# Nanobody mutants against a pyrimidine/purine nucleoside phosphorylase

The target was a pyrimidine/purine nucleoside phosphorylase from Gammaproteobacteria.

Target sequence: MKESRSLLTFDRTLIFFDGCSLIRDFVDEKGNVITFGFMLKGRFAWLAEKKETFFVVNGHAAFIYGDKKVEAFSDSVVVIPSGTEFTVEVTELLDYRCTYD

Starting nanobody (VHH), numbered sequentially along the chain: QVQLQESGGGLVQAGGSLRLSCAASGSSVTIFYAGWYRQAPGKQRELLASIGYLGSTKYADSVKDRFTISRDNAKNTVYLQINSLKPEDTAVYYCNSFLGGRDIDPYRYWGQGTQVTVSS

Predicted structure:
Amino acid sequence: MKESRSLLTFDRTLIFFDGCSLIRDFVDEKGNVITFGFMLKGRFAWLAEKKETFFVVNGHAAFIYGDKKVEAFSDSVVVIPSGTEFTVEVTELLDYRCTYD
Amino acid sequence: QVQLQESGGGLVQAGGSLRLSCAASGSSVTIFYAGWYRQAPGKQRELLASIGYLGSTKYADSVKDRFTISRDNAKNTVYLQINSLKPEDTAVYYCNSFLGGRDIDPYRYWGQGTQVTVSS
């Protein structure tokens, strides 16, 4: 039994909010951007220009947008619609990856 | 306290140019999305150009050949270069931006505006 693996090419590092949020963008073999990120404990305001899908690896946070509050922890998947202003309330350092549509 | 500040307006002769600036103040805030608008007396406020965090831009057809929006993320500032100015460009120019950051609500902010007056 064999696994196939995607190759990722590093694109950039972005640091937000005095270091409380660090992201690294990679590009897959098809040209799609994949973000790997960390958010420290705290409350952060974000904007999803495109639809964002968060795949949480570790940590604990609430994603808040509109009238929704979505709790997230290991293996949680959170989808934020395009054009959405949202808050992430991080109670335990959030380790995640994010894809865009 | 988080604020947006426009600057760079003034009196200029027709055919001239100005560079308008919109800067966000406050530690731990970022301009994620910004638009430049203008409003002449007795008219509705109109969107001229917008820019996303990674630099994608959109322009109103009326200005796309004369105006250029840009940003400097290190300075947390968005610019509007306005060229070949005409008397009908006379207006108050406003910046409207979505500010992200720590310990703020996700909100769109308006600046106070900067006056551009174009003399013939």
């Amino acid at each position: 039994m064999k696994e196939s693996r995607s190759l990722l090419t590093f694109d950039r590092t972005l640091i937000f909010f005095d270091g409380c949020s660090l992201i690294r963008d990679f590009v897959d073999e098809k040209g799609n951007v994949i973000t790997f990120g960390f958010m420290l404990k705290g409350r952060f305001a974000w904007l999803a220009e495109k639809k964002e899908t968060f795949f949480v690896v570790n940590g604990h946070a609430a994603f808040i947008y509109g009238d929704k509050k979505v709790e997230a922890f290991s293996d949680s998947v959170v989808v934020i619609p395009s054009g959405t202003e949202f808050t992430v309330e991080v109670t335990e350092l959030l380790d995640y990856r994010c894809t865009y549509d | 306290q988080v604020q947006l500040q426009e600057s760079g307006g003034g009196l200029v002769q027709a055919g001239g140019s100005l560079r308008l600036s919109c800067a966000a103040s406050g530690s731990s805030v970022t301009i994620f999305y910004a638009g430049w608008y203008r409003q002449a007396p007795g008219k509705q406020r109109e969107l001229l150009a917008s820019i996303g965090y990674l630099g994608s831009t959109k322009y109103a057809d009326s200005v796309k050949d004369r105006f250029t929006i840009s940003r400097d993320n290190a300075k947390n500032t968005v610019y509007l270069q306005i060229n070949s100015l005409k008397p009908e460009d006379t207006a108050v120019y406003y910046c409207n931006s979505f500010l992200g950051g720590r310990d703020i609500d996700p909100y769109r902010y308006w600046g106070q505006g900067t006056q551009v007056t174009v003399s013939s």

All structures and effects on binding described here were computed, and none was measured.

## The target's Phe16 patch and the CDR3 loop

The first mutant combined Phe32 to Tyr in CDR1 with Leu54 to Ile in CDR2. Phe32 had nestled among the target's Phe16, Phe17, Trp46 and Leu47, while Leu54 had rested on target Arg12. The pair was predicted to be strongly deleterious, and the starting design remained the parent sequence. No reliable binding arrangement emerged. A new hydroxyl in a hydrophobic patch was a plausible cause, though this mutant could not separate it from the altered branching at position 54.

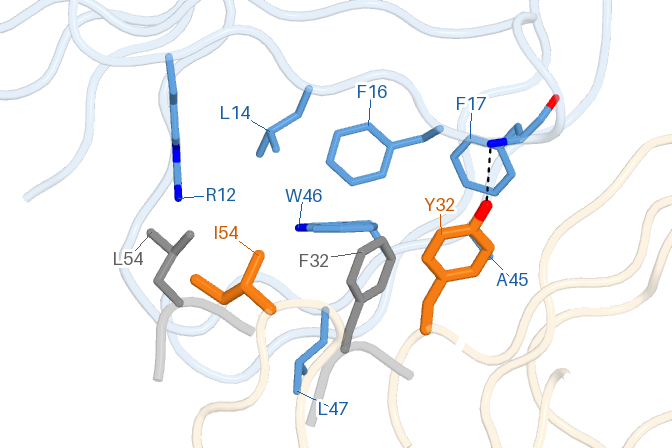
Phe32 to Tyr and Leu54 to Ile, with old side chains in gray, new ones in orange, and target residues including Arg12, Phe16, Trp46 and Leu47 in blue. Throughout, dashed lines are the polar contacts of just the one model drawn; a bond that most other predictions lack is treated as absent in the text.

In CDR3, Ile104 lay against target Ala45, and the next mutant changed Ile104 to Leu. This was predicted to be neutral, and the parent sequence was kept. The leucine only grazed target Arg43 and Ala45, and the binder's Pro106 also lost its contact with Ala45. Close packing by this particular side chain apparently mattered little.

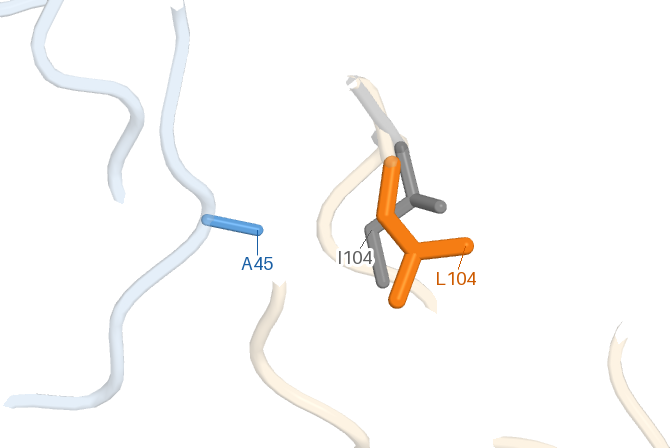
Ile104 to Leu beside target Ala45.

Phe32 to Tyr was then tested alone, altering only the ring that sat among target Phe16, Phe17, Trp46 and Leu47. Computed binding went down sharply, and the complex again could not be modelled with confidence. This mutation was therefore enough to account for the first result. Tyrosine differs from phenylalanine by just a hydroxyl, so the patch probably lacked either room or a hydrogen-bond partner for that group.

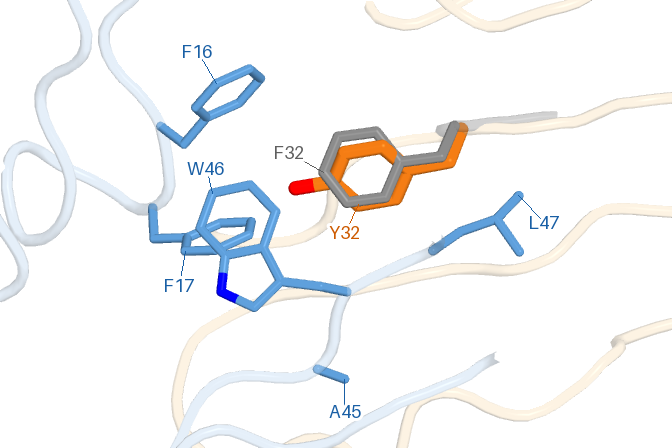
Phe32 to Tyr, laid onto the parent's pose, with target Phe16, Phe17, Trp46 and Leu47.

Another mutant paired Phe32 to Tyr, in the same aromatic patch, with Ile104 to Ala, which shortened the side chain over target Ala45. The modelled interaction got much weaker, with no dependable placement of the nanobody. The alanine did not make up for the tyrosine, and its own effect could not be read.

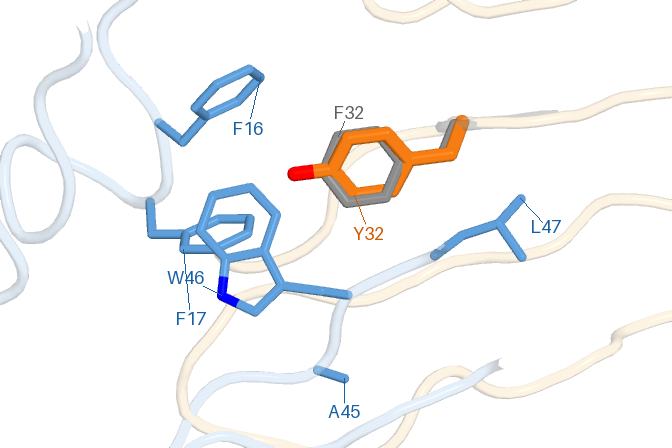
Phe32 to Tyr, laid onto the parent's pose, near target Phe16, Phe17, Ala45, Trp46 and Leu47.

Arg102 to Ser replaced a CDR3 side chain that had stretched across target Cys20 and Phe44. The mutation was predicted to be highly deleterious, so the parent sequence stood. No trustworthy complex was available to inspect. Arginine has a long hydrocarbon stem as well as a charge, and serine was probably too short to cover the same nonpolar surface.

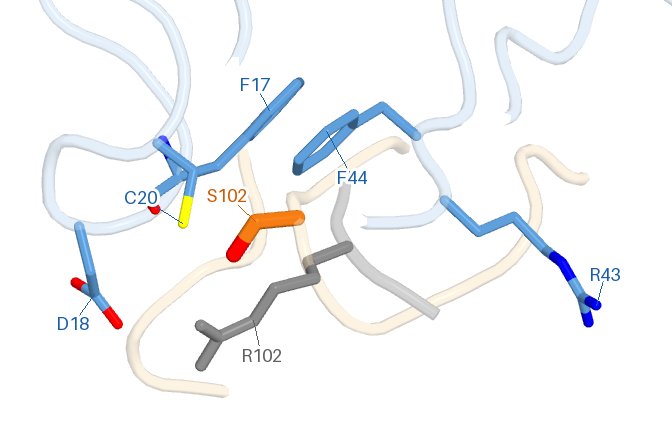
Arg102 to Ser, laid onto the parent's pose, with target Phe17, Cys20, Arg43 and Phe44.

## The flanks near target Glu49 and Glu85

Tyr33 to Lys in CDR1 was made together with Leu54 to Phe in CDR2. Tyr33 had only brushed target Leu47, and Leu54 had leaned on target Arg12. Computed binding went up, and this mutant became the parent sequence. Phe54 kept the contact with Arg12 and extended to target Leu14, while Lys33 came lightly against target Leu47 and Glu49. A broad ring can cover both an arginine and a neighboring leucine, and a positive charge should suit the surroundings of a glutamate. Either mutation, or both, could have supplied the gain.

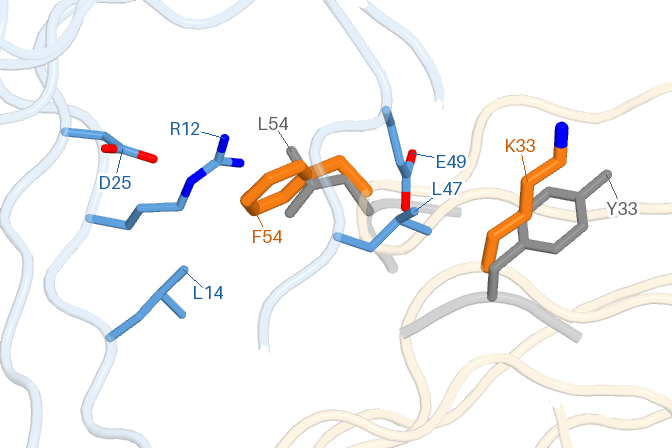
Leu54 to Phe and Tyr33 to Lys, with target Arg12, Leu14, Leu47 and Glu49.

Toward the end of CDR3, Arg108 made only glancing contact with target Glu85. Arg108 to Trp was predicted to be beneficial and was carried forward, giving a parent sequence with Lys33, Phe54 and Trp108. The tryptophan formed a hydrogen bond to Glu85. Elsewhere, the binder's Lys33 settled against target Leu47 and formed a salt bridge with target Glu49, and its Tyr53 gained contact with target Leu14. Although arginine would seem the natural partner for a glutamate, it had hardly engaged this one. The rigid indole may have presented a better-placed donor and helped seat the other loops.

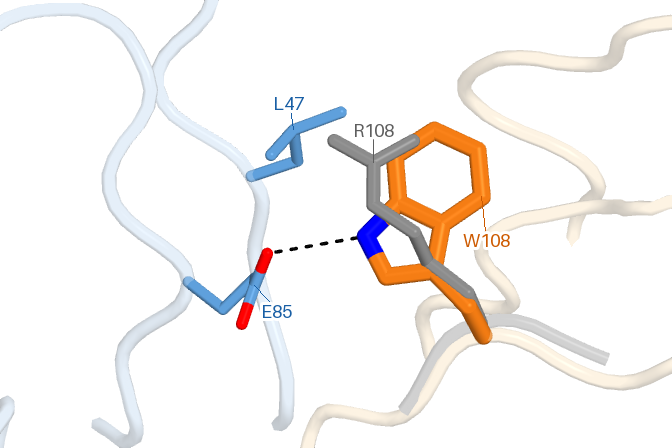
Arg108 to Trp, with target Leu47 and Glu85.

Two CDR3 mutations came next, Gly100 to Asp and Ile104 to Thr. Gly100 had been in slight contact with target Phe17 and Ala45. Ile104 had covered Ala45 and, in this parent sequence, made a hydrogen bond from its backbone to target Arg43. The modelled interaction became far weaker, and neither mutation was kept. The nanobody had no convincing position on the target. An aspartate might have crowded a nonpolar spot or restricted a backbone that needed glycine, but a contribution from the threonine could not be excluded.

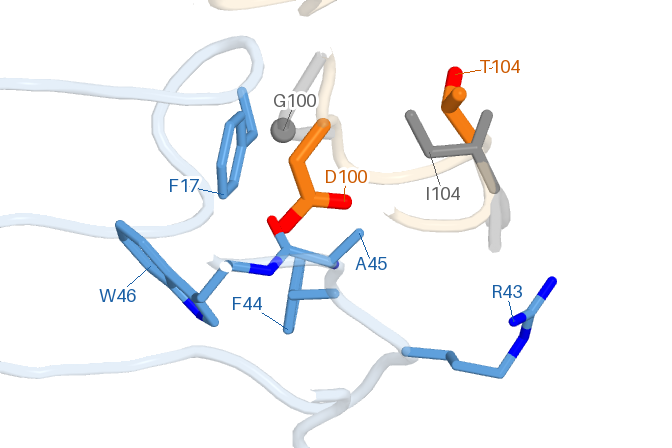
Gly100 to Asp and Ile104 to Thr, laid onto the parent's pose, with target Phe17, Arg43, Phe44, Ala45 and Trp46.

Phe98 to Arg was combined with Arg102 to Ala, both in CDR3. Phe98 had sat against target Trp46, Leu47 and Glu85. Arg102 had spanned target Cys20 and Phe44 and donated a hydrogen bond to the backbone of target Lys41. Computed binding fell steeply. Arg98 formed a salt bridge with Glu85 but left Trp46 and Leu47, and Ala102 retained only Phe44. The binder also lost the links from Lys33 to target Glu49, Tyr53 to target Leu14 and Trp108 to target Glu85. The new ion pair seemed a poor exchange for the nonpolar packing given up at the two sites.

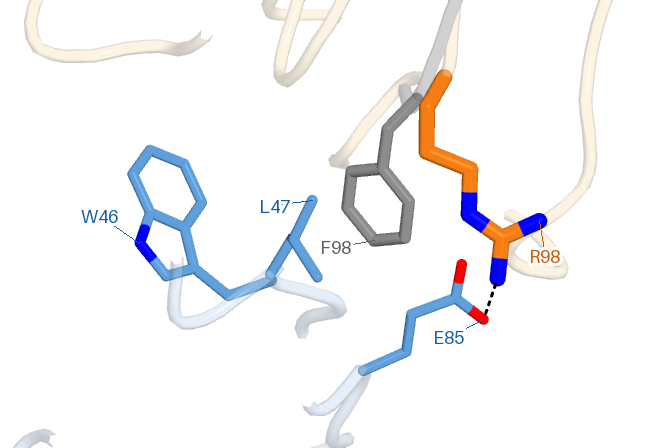
Phe98 to Arg, with target Trp46, Leu47 and Glu85.

## CDR1, CDR2 and the target's Arg12 edge

The following mutant carried Phe54 to Glu and Ile104 to Tyr. Phe54 had covered target Arg12 and Leu14, and Ile104 had contacted target Ala45 and, through its backbone, Arg43. Together the mutations were predicted to be deleterious, leaving the parent sequence in place. Glu54 made a salt bridge with Arg12 but no longer covered Leu14. Tyr104 merely skimmed Arg43, and the binder's Lys33 lost its salt bridge. Charge pairing again appeared not to repay lost packing, although the two mutations could not be judged separately.

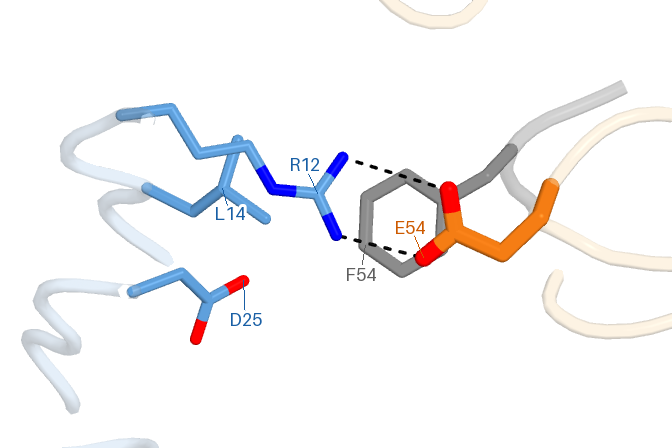
Phe54 to Glu, with target Arg12, Leu14 and Asp25.

Thr30 to Ser was tested with Phe54 to Leu, which restored the starting residue there. Thr30, in CDR1, had rested on target Phe16, and Phe54 on target Arg12 and Leu14. The modelled interaction got weaker. Ser30 made only faint contact with target Phe16 and Phe17, and Leu54 held Arg12 alone. Both mutations trimmed nonpolar surface, so the result was consistent with a useful ring at position 54, a useful methyl group at position 30, or both.

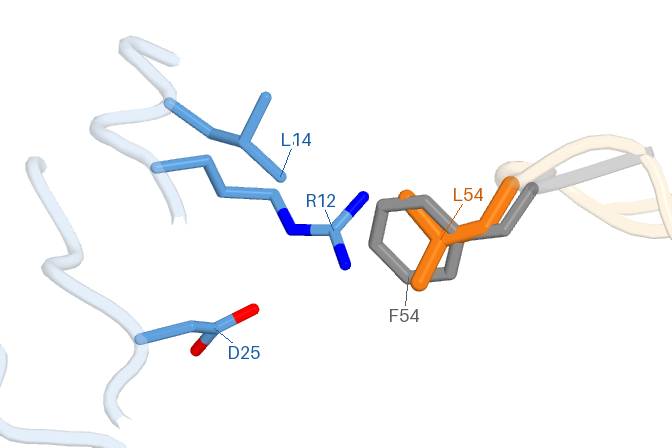
Phe54 to Leu, with target Arg12, Leu14 and Asp25.

Ser28 to Asn changed a CDR1 residue that lay loosely beside target Phe17 and Asp18 in the parent sequence. Computed binding stayed about level, and the mutation was not adopted. Asn28 just reached Phe17, and the binder's Tyr53 lost its contact with target Leu14. Position 28 seemed peripheral enough to accept either small polar residue.

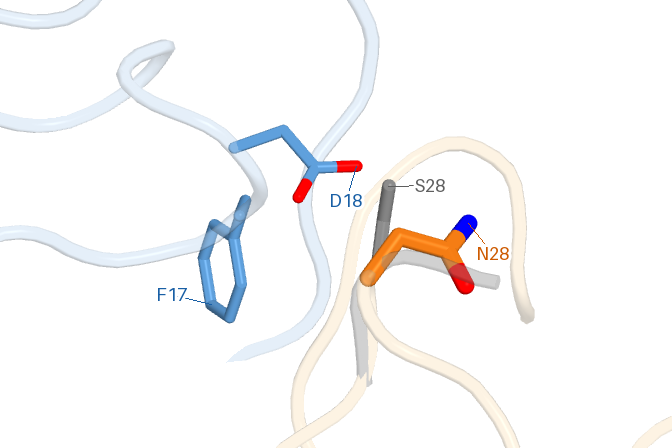
Ser28 to Asn, with target Phe17 and Asp18.

## The target's Arg43 strand and the surrounding surface

Asp103 in CDR3 held target Arg43 through its backbone, including a hydrogen bond between the two main chains. Asp103 to Glu was predicted to be neutral and was not carried forward. The longer side chain lay along Arg43, formed a salt bridge with it and hydrogen-bonded to its backbone, while the original bonds persisted. The binder's Lys33, however, lost its salt bridge to target Glu49. The changes may have offset each other, or the new ion pair may have been worth little in competition with water.

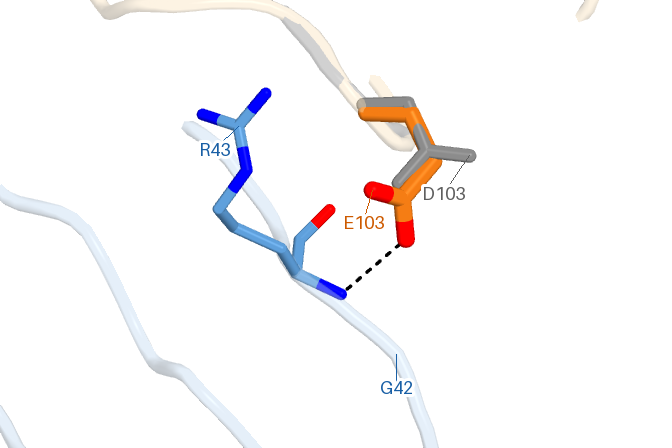
Asp103 to Glu, with target Gly42 and Arg43.

Ser27 to Phe in CDR1 accompanied Tyr53 to Arg in CDR2. Ser27 had scarcely met target Asp18, whereas Tyr53 had pressed against target Leu14 and Phe16. Computed binding went down. Phe27 remained as marginal as the serine, and Arg53 gave up the ring's packing, making a hydrogen bond from its backbone to target Glu49. The binder's Phe54 shifted from target Leu14 to target Tyr100, its Trp108 gained contact with target Leu47, and its Lys33 lost the salt bridge. Uncovering Leu14 and Phe16 was the likelier cause, though the mutation at position 53 was not isolated.

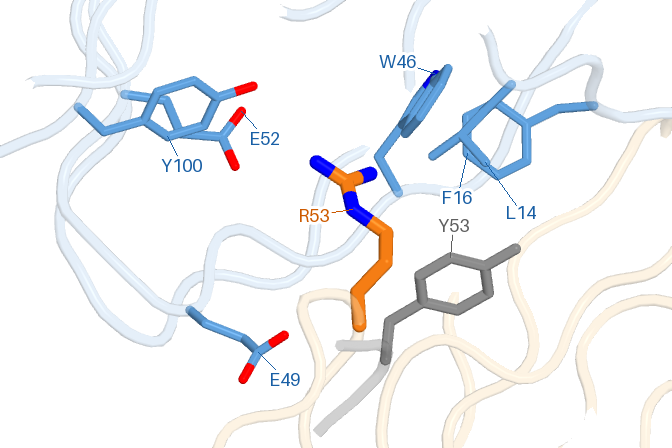
Tyr53 to Arg, with target Leu14, Phe16, Glu49 and Tyr100.

Asp105 to Gln removed a CDR3 charge that had formed a salt bridge with target Arg43. The modelled interaction was essentially unchanged, and the parent sequence was retained. Gln105 only brushed target Ala45. The binder also lost the backbone bond from Ile104 to Arg43 and the contact of Tyr53 with target Leu14. Like the result at position 103, this suggested that charge pairing with Arg43 contributed little.

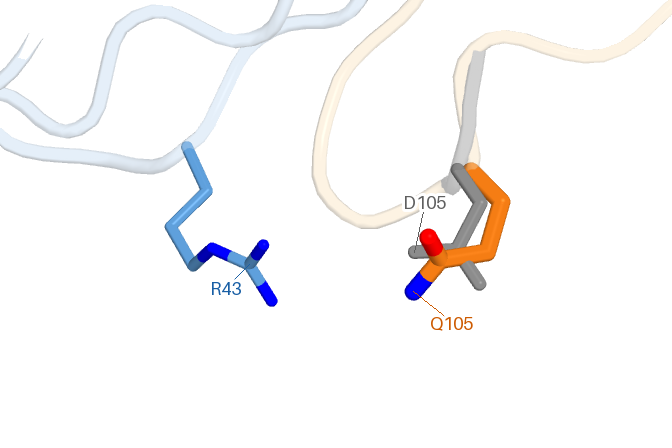
Asp105 to Gln beside target Arg43.

Ser27 to Gly was paired with Gly101 to Arg. Ser27 had been at the fringe of target Asp18, and Gly101 in CDR3 had made a main-chain hydrogen bond with the backbone of target Ala45. The combination was predicted to be severely deleterious. Gly27 had no lasting contact with the target. Arg101 preserved the main-chain bond, but the binder's Ile104 lost its hold on both target Arg43 and Ala45. A bulky residue in place of glycine may have distorted CDR3, though the contacts did not fully explain so large a drop, and added flexibility in CDR1 could also have played a part.

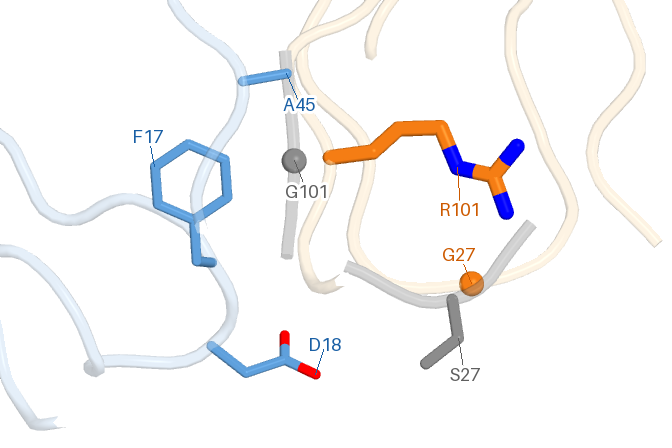
Gly101 to Arg and Ser27 to Gly, with target Phe17, Asp18 and Ala45.

Phe98 to Arg was also made by itself, replacing the ring that lay on target Trp46, Leu47 and Glu85. Computed binding dropped heavily, and no credible arrangement of the complex was found. The earlier double mutant therefore had not needed Ala102 to fare as it did. Despite the nearby glutamate, this site appeared to call for a hydrophobic ring over Trp46 and Leu47.

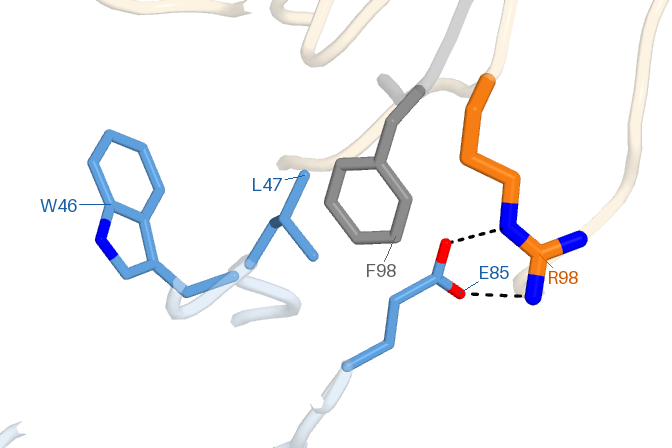
Phe98 to Arg, with target Trp46, Leu47 and Glu85.

Arg102 to Phe was combined with Asp103 to Glu. Arg102 had contacted target Cys20, Phe44 and the backbone of Lys41, and Asp103 had been bonded through its backbone to target Arg43. The mutant was predicted to be neutral and did not replace the parent sequence. Phe102 lay against target Phe17, Cys20, Gly42 and Phe44, and Glu103 again formed a salt bridge with Arg43. The binder lost the contacts of Thr30 with target Phe16 and Tyr53 with target Leu14, along with the Lys33 salt bridge. Since Glu103 alone had been neutral, phenylalanine seemed a fair substitute for arginine. Set beside the serine mutant, this suggested that position 102 needed bulk and nonpolar surface more than charge.

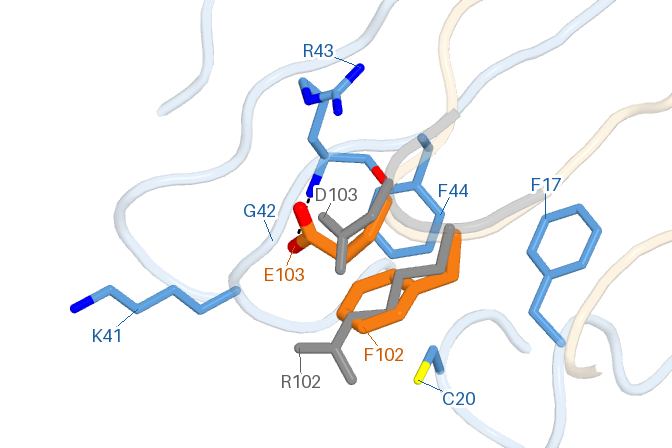
Arg102 to Phe and Asp103 to Glu, with target Phe17, Cys20, Lys41, Gly42, Arg43 and Phe44.

Ile104 to Pro altered the residue whose side chain covered target Ala45 and whose backbone bonded to target Arg43. The modelled interaction got weaker, and the parent sequence stayed. Pro104 still touched Ala45 but lost the hydrogen bond. The binder's Tyr107 moved onto Ala45 and bonded to target Thr87, while its Pro106 left Ala45 and both Asp105 and Lys33 lost their salt bridges. Each of these losses had been tolerated in other mutants, so the likelier explanation was their sum, or a broader reshaping of CDR3 by proline's constrained backbone.

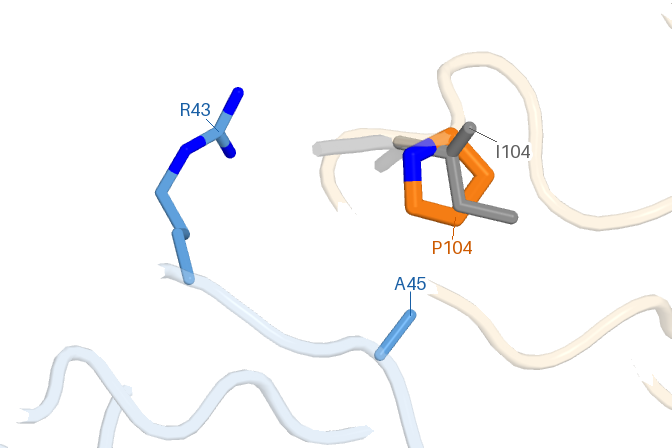
Ile104 to Pro, with target Arg43 and Ala45.

## The resulting design

The best design overall carried Tyr33 to Lys, Leu54 to Phe and Arg108 to Trp. Its computed binding was far above that of the starting nanobody, and its interface was modelled with confidence.

Its sequence was: QVQLQESGGGLVQAGGSLRLSCAASGSSVTIFKAGWYRQAPGKQRELLASIGYFGSTKYADSVKDRFTISRDNAKNTVYLQINSLKPEDTAVYYCNSFLGGRDIDPYWYWGQGTQVTVSS

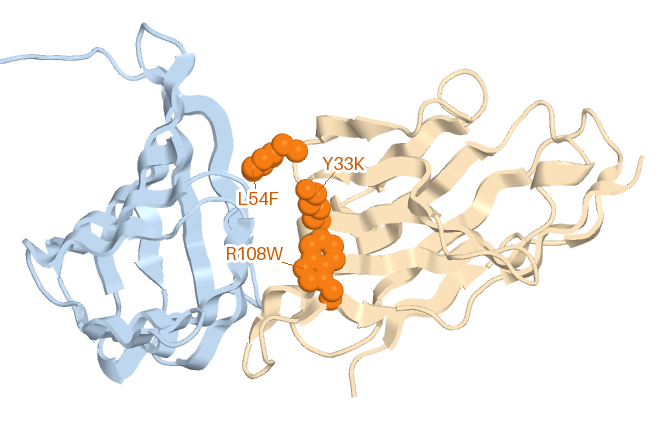
The whole final complex, with the target in pale blue, the binder in pale orange and the side chains that differ from the start as orange spheres.

## What the predictions favored

The predictions favored a hydrophobic center, with the binder's Phe32 and Phe98 over the target's Phe16, Phe17, Trp46 and Leu47. Position 102 needed a large side chain across target Cys20 and Phe44, where arginine served and phenylalanine appeared to as well. Binder residues 101 and 103 paired backbone to backbone with target Ala45 and Arg43, and Ile or Leu suited position 104.

Around that center, Trp108 bonded to target Glu85 was the one individually isolated gain. The favored design also had rings at positions 53 and 54 over target Phe16, Leu14 and Arg12, Thr30 on target Phe16, and Lys33 beside target Glu49, though their separate contributions were unresolved. Positions 28, 103 and 105 accepted similar polar residues with little predicted effect.

The clearest things to avoid were tyrosine at 32, arginine at 98, serine at 102 and proline at 104. Gly100 and Gly101 were best left alone, on the weaker evidence of double mutants. No mutant that traded nonpolar packing for a salt bridge was predicted to bind better.